Designing a minibinder against a DUF1707 domain-containing protein

The starting design is a 64-residue minibinder that lays its third strand alongside a strand of the target, with its second helix covering the adjoining side chains. The target is a DUF1707 domain-containing protein from Streptosporangiales, possibly a single domain of it. All structures and binding outcomes here are computed, not measured.

Target sequence: RTVDALAPLTVDLITVPGGDGALTPPPAGTPAELLTIKERHGSVRRDGRWTLPHRLALRTAWCDVMLDLTNAVRSAPELVIELRVNGGNVELVLAPGMVVDANELSVRHSIVAIGRDAGDNTPETLHVRLAGRIRHGRIATRWQETHR

Starting design: NEKEYRFTVTKDKDGKYYIKKEDGEELTDEELKELSSFAKYIAKFLDKLDPNNPEVLFIVSVDD

Folding the sequences together gives this model.
Amino acid sequence: RTVDALAPLTVDLITVPGGDGALTPPPAGTPAELLTIKERHGSVRRDGRWTLPHRLALRTAWCDVMLDLTNAVRSAPELVIELRVNGGNVELVLAPGMVVDANELSVRHSIVAIGRDAGDNTPETLHVRLAGRIRHGRIATRWQETHR
Amino acid sequence: NEKEYRFTVTKDKDGKYYIKKEDGEELTDEELKELSSFAKYIAKFLDKLDPNNPEVLFIVSVDD
């Protein structure tokens, strides 16, 4: 997690100034109902224009997990993330208009830090609901402007 | 036994931290003592607070 993550990636946006950098609905076909991510003692990274499932099962142990939703393709107004996380770190990177709740999340021997979208009048475009369980780990959120 | 705390932390312009339960009530002295084992982790998050995100919800569990 570095501050330069927002700077170096901007090089890609400069090369595509026209409408091809616009987030068109990518394959409007069939967003997965469930995507399962399973990993142990490693790193998990999802970023760029990945298609969000309706439900994401995150089953990790002692991993550094980074889910960057800022440019993700939103197929529904809600994303449910079902956690079965033991150890490690989970970072969610969000765009303005996305909100996170953890009302259904079981937190055991862990620290979860949920911030807020800073002062933006953007209407809610995605509700991210954290559910399931985290043990011996950490969850953090941050909001970042979508480039372009 | 585990006890889950849900509290918000804000940082004012003078750098002072204010902690309240998610429902707006203040933590008791006993509850603050139970959270002391997480104080270093909380401080690390607060040191990284974005000035544009002045309020953070923490969900923390402790053993008693």

Binder Leu57, Ile59 and Ser61 form backbone hydrogen bonds with target Ile114, Val112 and Ser110, respectively. Binder Phe38, Tyr41, Phe45 and Val60 gather around target Ile111, while Phe45, Val56 and Phe58 cover target Ala113. At one end of the pairing, binder Glu2 forms a salt bridge with target Arg108; at the other, binder Glu55 forms one with target Arg116. This design is the first running best.

The L57M variant is built from it and is predicted to bind neither more strongly nor more weakly. Methionine keeps the third strand's backbone bond to target Ile114 and also leans against that residue. The pairing uses main-chain atoms, which may explain the tolerance. Leu57 stays.

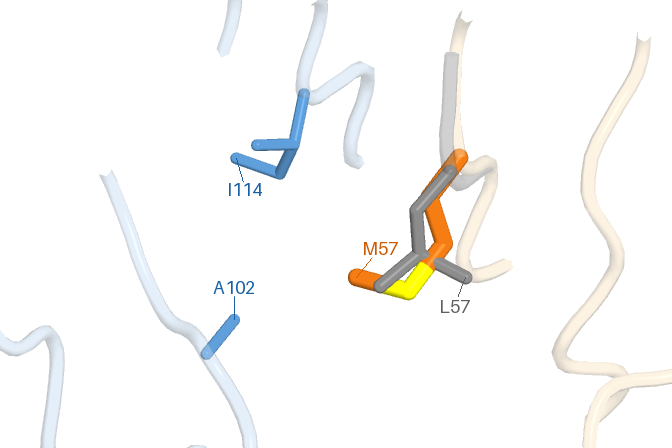
L57M near target Ala102 and Ile114, with the old binder laid onto the new pose; the old side chain is gray, the new one orange and target residues blue. These views use one predicted model apiece and draw its polar contacts as dashes; the text counts only contacts that most of the models share.

For K48E, the computed result is parity with the running best. Neither lysine nor glutamate makes lasting contact with the target from this spot on the second helix, so the charge reversal apparently has little to act on. The edit is not kept.

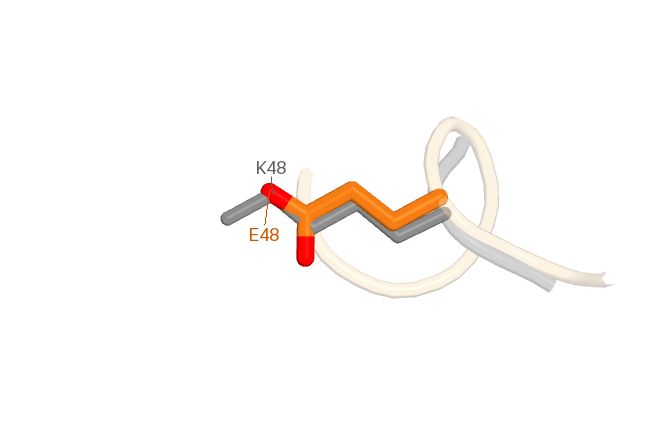
K48E, with the old binder laid onto the new pose and no target residue close enough to draw.

With E2K+R6S+Y41L, the modelled complex stays about as strong as before, although the pose shifts. In the binder's first strand, Lys2 puts a like charge beside target Arg108 in place of the salt bridge, and Ser6 lacks the arginine's hydrogen bond to the backbone of target Ala102. On the second helix, Leu41 touches target Arg138 where tyrosine touched Ile111. Binder Asn53 gains a bond to the backbone of target Arg116. Gains and losses may offset each other, and none of the edits is kept.

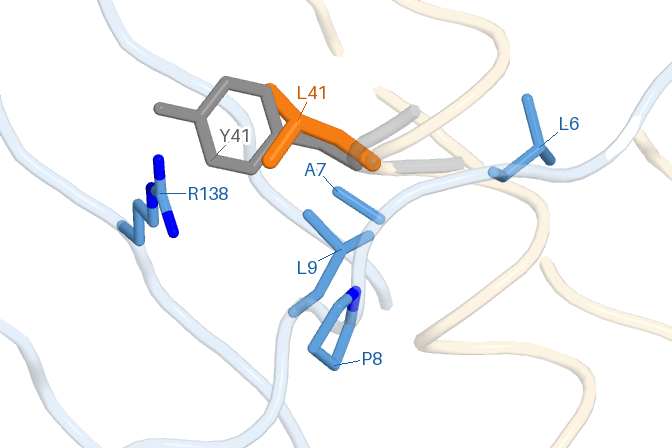
Y41L with target Leu6, Ala7, Pro8, Leu9 and Arg138, the old binder laid onto the new pose.

E2S is expected to leave the binder holding the target about as tightly. Serine gives up the salt bridge to target Arg108 but still touches His109, suggesting that this charge pair is dispensable in the current design. Glu2 stays.

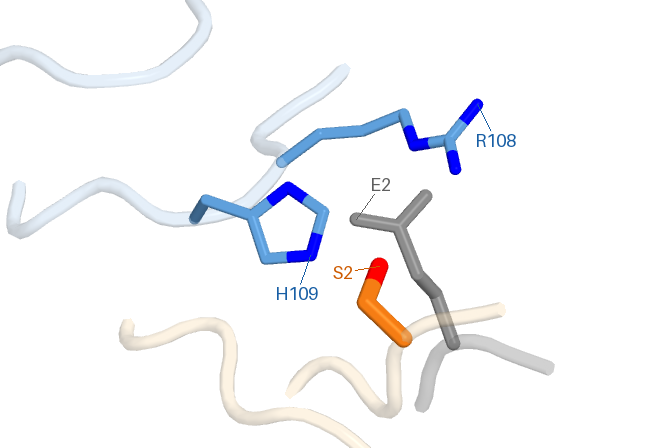
E2S beside target Arg108 and His109.

The S61V variant is predicted to lose affinity. Besides pairing with target Ser110, binder Ser61 hydrogen-bonds to the backbone of target Val107 and His109 and nestles against Val107 and Arg108. Valine is bulkier and has no hydroxyl, so it plausibly fits this polar niche poorly. The variant cannot be placed reliably on the target, leaving its contacts unknown, and it is dropped.

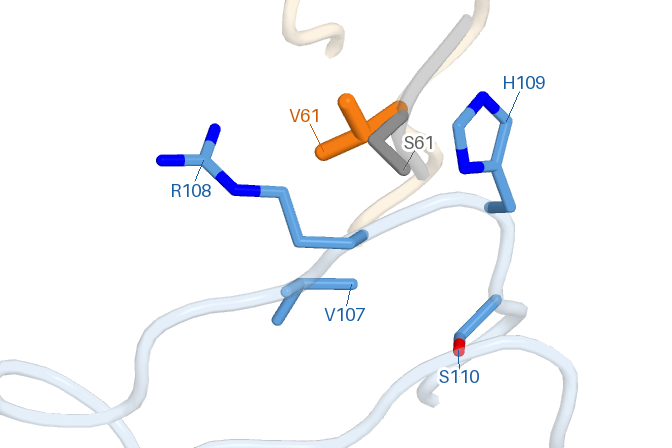
S61V among target Val107, Arg108, His109 and Ser110.

F45R is, by prediction, a better binder. Phenylalanine on the second helix rests against target Ile111, Ala113 and Ala140; arginine instead hydrogen-bonds to the backbone of target Thr141. Elsewhere, binder Glu55 settles against target Arg116. A long, flexible side chain ending in hydrogen-bond donors may suit the rim of this nonpolar patch, where backbone is within reach. F45R is carried forward.

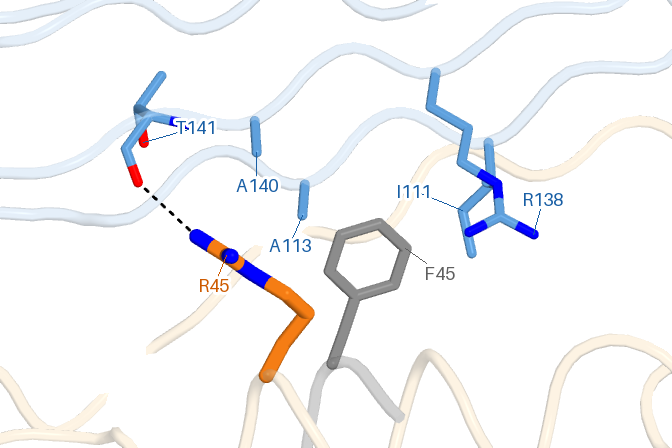
F45R with target Ile111, Ala113, Arg138, Ala140 and Thr141.

The F58Y variant, built from this new running best, is the weaker binder in the prediction. Either ring lies against target Ile111 and Ala113, so the added hydroxyl may be unwelcome in nonpolar surroundings. Binder Glu55 also loses its backbone bond and close contact with target Arg116, though binder Glu2 gains a hydrogen bond to target His109. Phe58 stays.

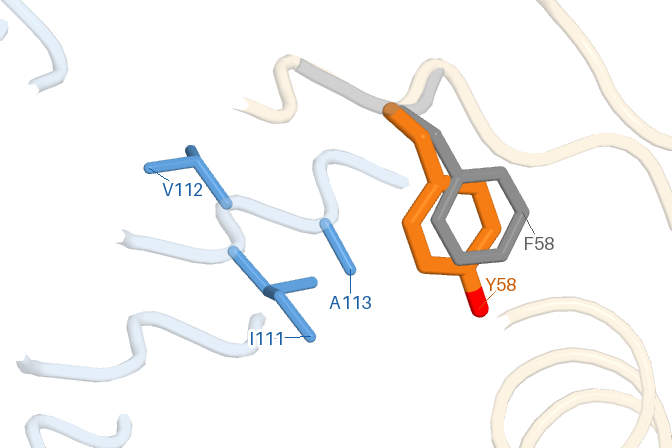
F58Y beside target Ile111, Val112 and Ala113.

For S61M, the computed result is a large loss relative to the running best. Methionine cannot supply serine's hydroxyl to the target backbone around Val107 and His109, and again no trustworthy bound arrangement emerges. With both a branched and a flexible hydrophobic residue faring worse, this position appears to need something small and polar. Ser61 stays.

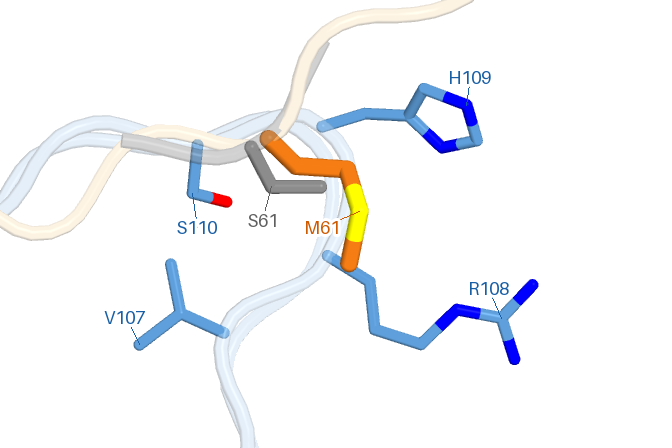
S61M laid onto the earlier design's pose, with target Val107, Arg108, His109 and Ser110.

With N53V, the modelled complex holds about as well as before. Asn53, in the binder loop leading into the third strand, hydrogen-bonds to the backbone of target Arg116, whereas valine finds no regular partner. That bond seems to contribute little on balance. The edit is not kept.

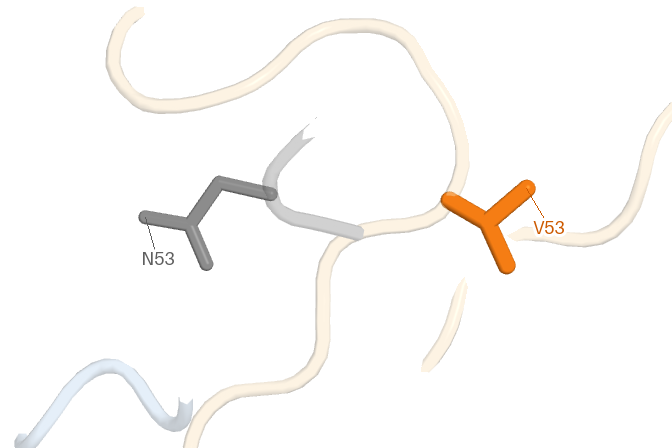
N53V, with the old binder laid onto the new pose and no target residue near enough to show.

K44Y is expected to leave the binder holding the target far more tightly. Neither lysine nor tyrosine at this second-helix position keeps in touch with the target, so direct contacts do not explain the gain. The new contacts arise in the binder's loop: Asn52 makes a backbone bond with target Ala118, Pro54 rests against the same residue, and Asn53 meets target Trp143. Tyrosine may act indirectly, by altering how helix and loop sit. K44Y joins F45R in the running best.

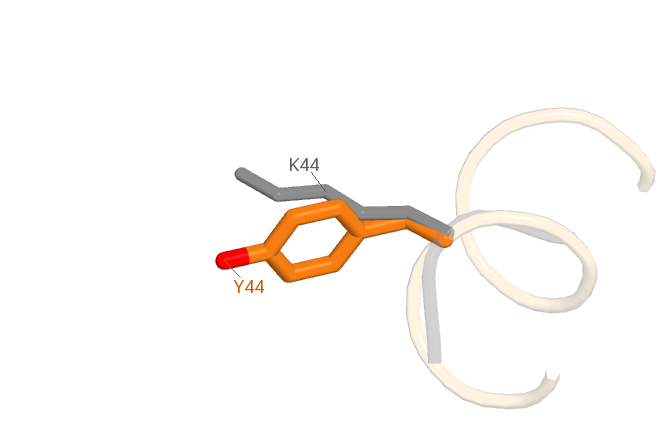
K44Y, with no target residue close enough to draw.

The E2Y+V56S+D63S variant is predicted to lose a great deal of affinity. Binder Tyr2 replaces the salt bridge to target Arg108 with a hydrogen bond and lets go of His109. In the third strand, Ser56 trades valine's contact with target Ala113, Ile114 and Gly115 for a bond to the Ile114 backbone, while Ser63 bonds to target His109 as aspartate did. Lost nonpolar cover and lost negative charge are both plausible causes, but their shares cannot be separated. The set is dropped.

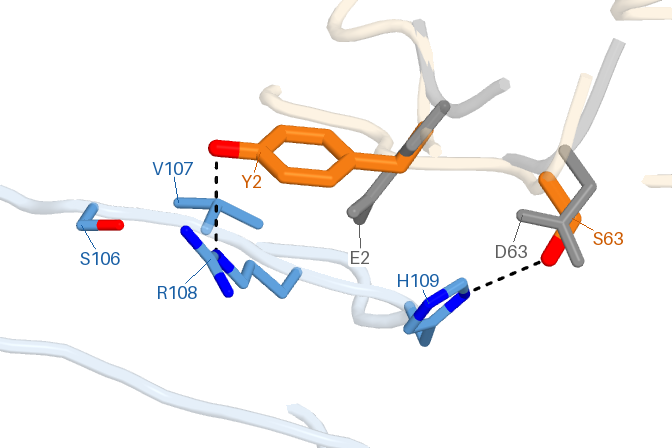
E2Y and D63S with target Ser106, Val107, Arg108 and His109.

Y41L alone is, by prediction, a far worse binder. Tyrosine now spans target Ile111 and Arg138, whereas leucine reaches only Ile111, and binder Asn52 and Pro54 lose their hold on target Ala118. The same edit was tolerated earlier, with two companions and a shifted pose, so the ring's value seems to depend on the design around it. Tyr41 stays.

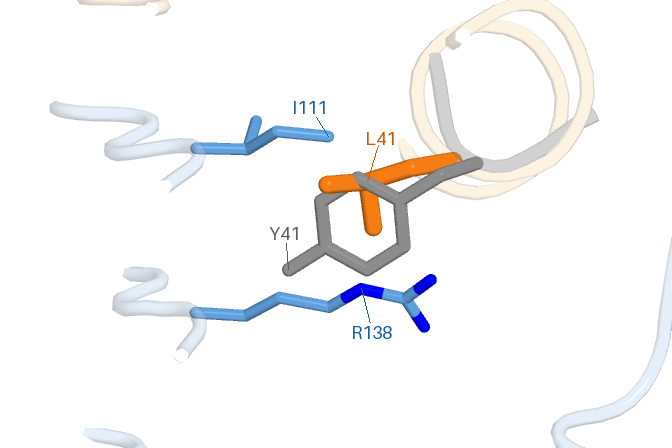
Y41L with target Ile111 and Arg138, the old binder laid onto the new pose.

The N52R variant, built from the running best, is computed to be the weaker binder. Arginine makes no persistent contact, and both the backbone bond from position 52 and the contact from binder Pro54 to target Ala118 disappear. A new salt bridge between binder Glu22 and target Arg116 evidently does not compensate. A side chain can influence loop shape, which may be how this edit costs a main-chain bond. Asn52 stays.

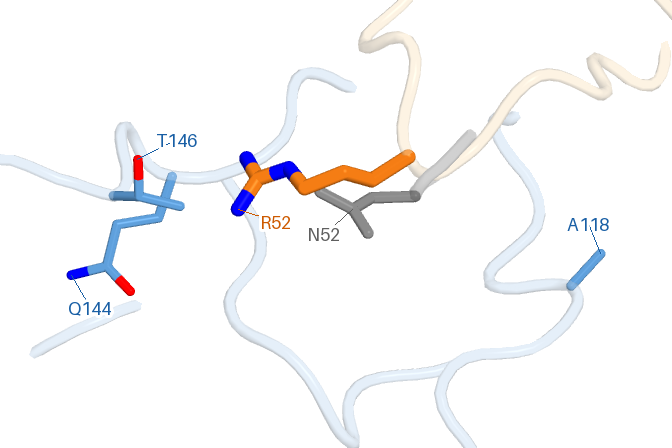
N52R with target Ala118, Gln144 and Thr146.

For E2K+P54I+E55Q, the predicted result is a large loss of binding. Binder Lys2 abandons all of glutamate's contacts with target Arg108 and His109. Ile54 only grazes target Arg116, where proline rested on Ala118. Gln55 keeps the backbone bond and contact with target Arg116, without the negative charge. The binder thus grows more positive opposite two arginines and loses a loop-stiffening proline. Either could matter, although E2K was tolerated in an earlier combination. The set is dropped.

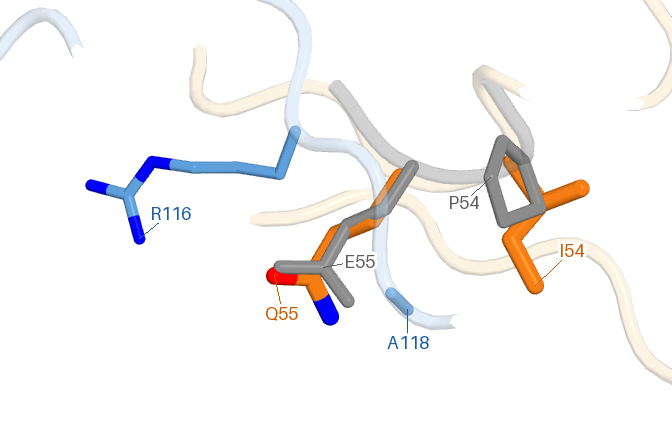
E55Q and P54I beside target Arg116 and Ala118.

Owing to D29E+N53A+L57F, the modelled complex strengthens. Position 29, on the binder's first helix, has no stable contact before or after. Ala53 lies against target Arg116 and Ala118, where asparagine met Trp143, and Phe57 preserves the backbone bond to target Ile114. Meanwhile, binder Asn52 and Pro54 release target Ala118, and binder Glu55 loses its backbone bond to target Arg116. The small alanine may let the loop sit differently, but the contacts do not clearly explain the gain, and no single edit can be credited. All three are carried forward.

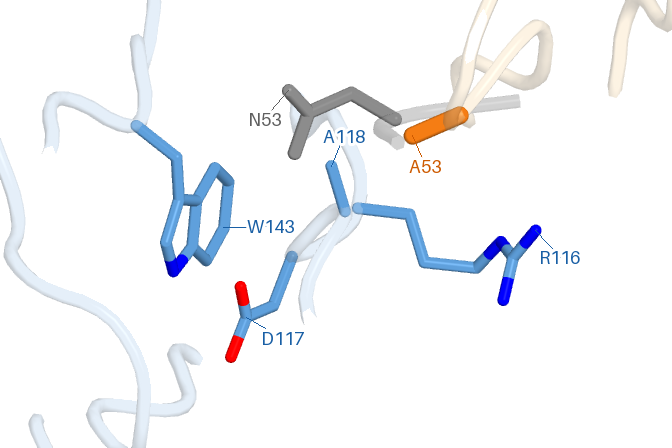
N53A with target Arg116, Asp117, Ala118 and Trp143.

P54K is expected to leave the binder holding the target far less tightly. Proline has no consistent target contact in the running best, and lysine merely brushes target Arg116. Binder Glu55 regains its backbone bond there, but binder Ala53, Phe38 and Ile42 lose contact with target Ala118, Ser110 and Ile111, respectively. Proline probably helps shape the loop, and a positive charge near Arg116 may add to the cost. Pro54 stays.

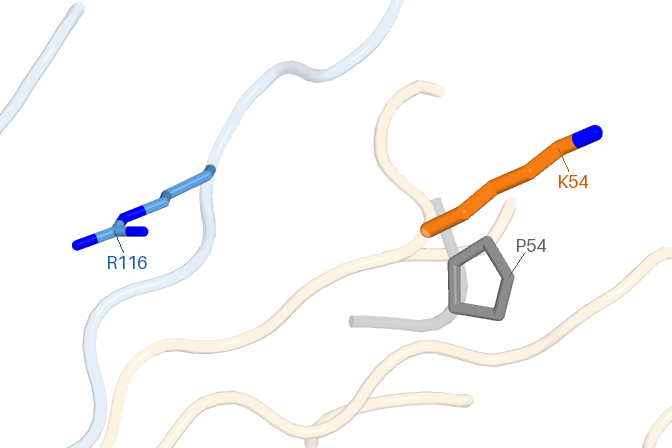
P54K beside target Arg116.

The overall best design carries D29E+K44Y+F45R+N53A+L57F. It is predicted to bind far better than the start, and its interface is modelled with confidence. In this complex, binder Arg45 lies against target Ala113 and Ala140, so its earlier bond to Thr141 may not be the whole reason for its benefit.

Final design: NEKEYRFTVTKDKDGKYYIKKEDGEELTEEELKELSSFAKYIAYRLDKLDPNAPEVFFIVSVDD

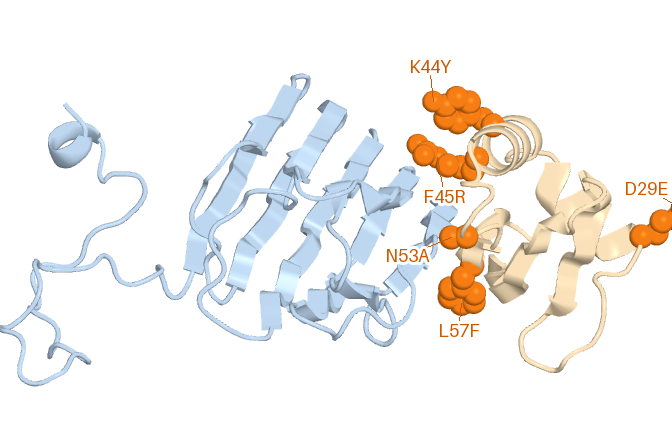
The whole final complex, with the target pale blue, the binder pale orange and side chains that differ from the start as orange spheres.

Against this target, the predictions favor a binder strand that pairs through positions 57, 59 and 61 with target Ile114, Val112 and Ser110. Position 57 accepts several hydrophobic side chains, whereas position 61 does best with small, hydrogen-bonding serine. They also favor nonpolar cover over target Ile111 and Ala113, supplied by binder Phe38, Tyr41, Ile42, Val56, Phe58 and Val60, with Arg45 at the rim. Binder Tyr44 and Pro54 appear to support the interface indirectly, and the loop accommodates a small residue at 53.

The changes to avoid, by these predictions, are a larger hydrophobic residue at binder position 61, a hydroxyl on the ring at 58, leucine at 41 once tyrosine spans target Ile111 and Arg138, and long, positive side chains at 52 or 54, in the loop that faces target Arg116 and Ala118.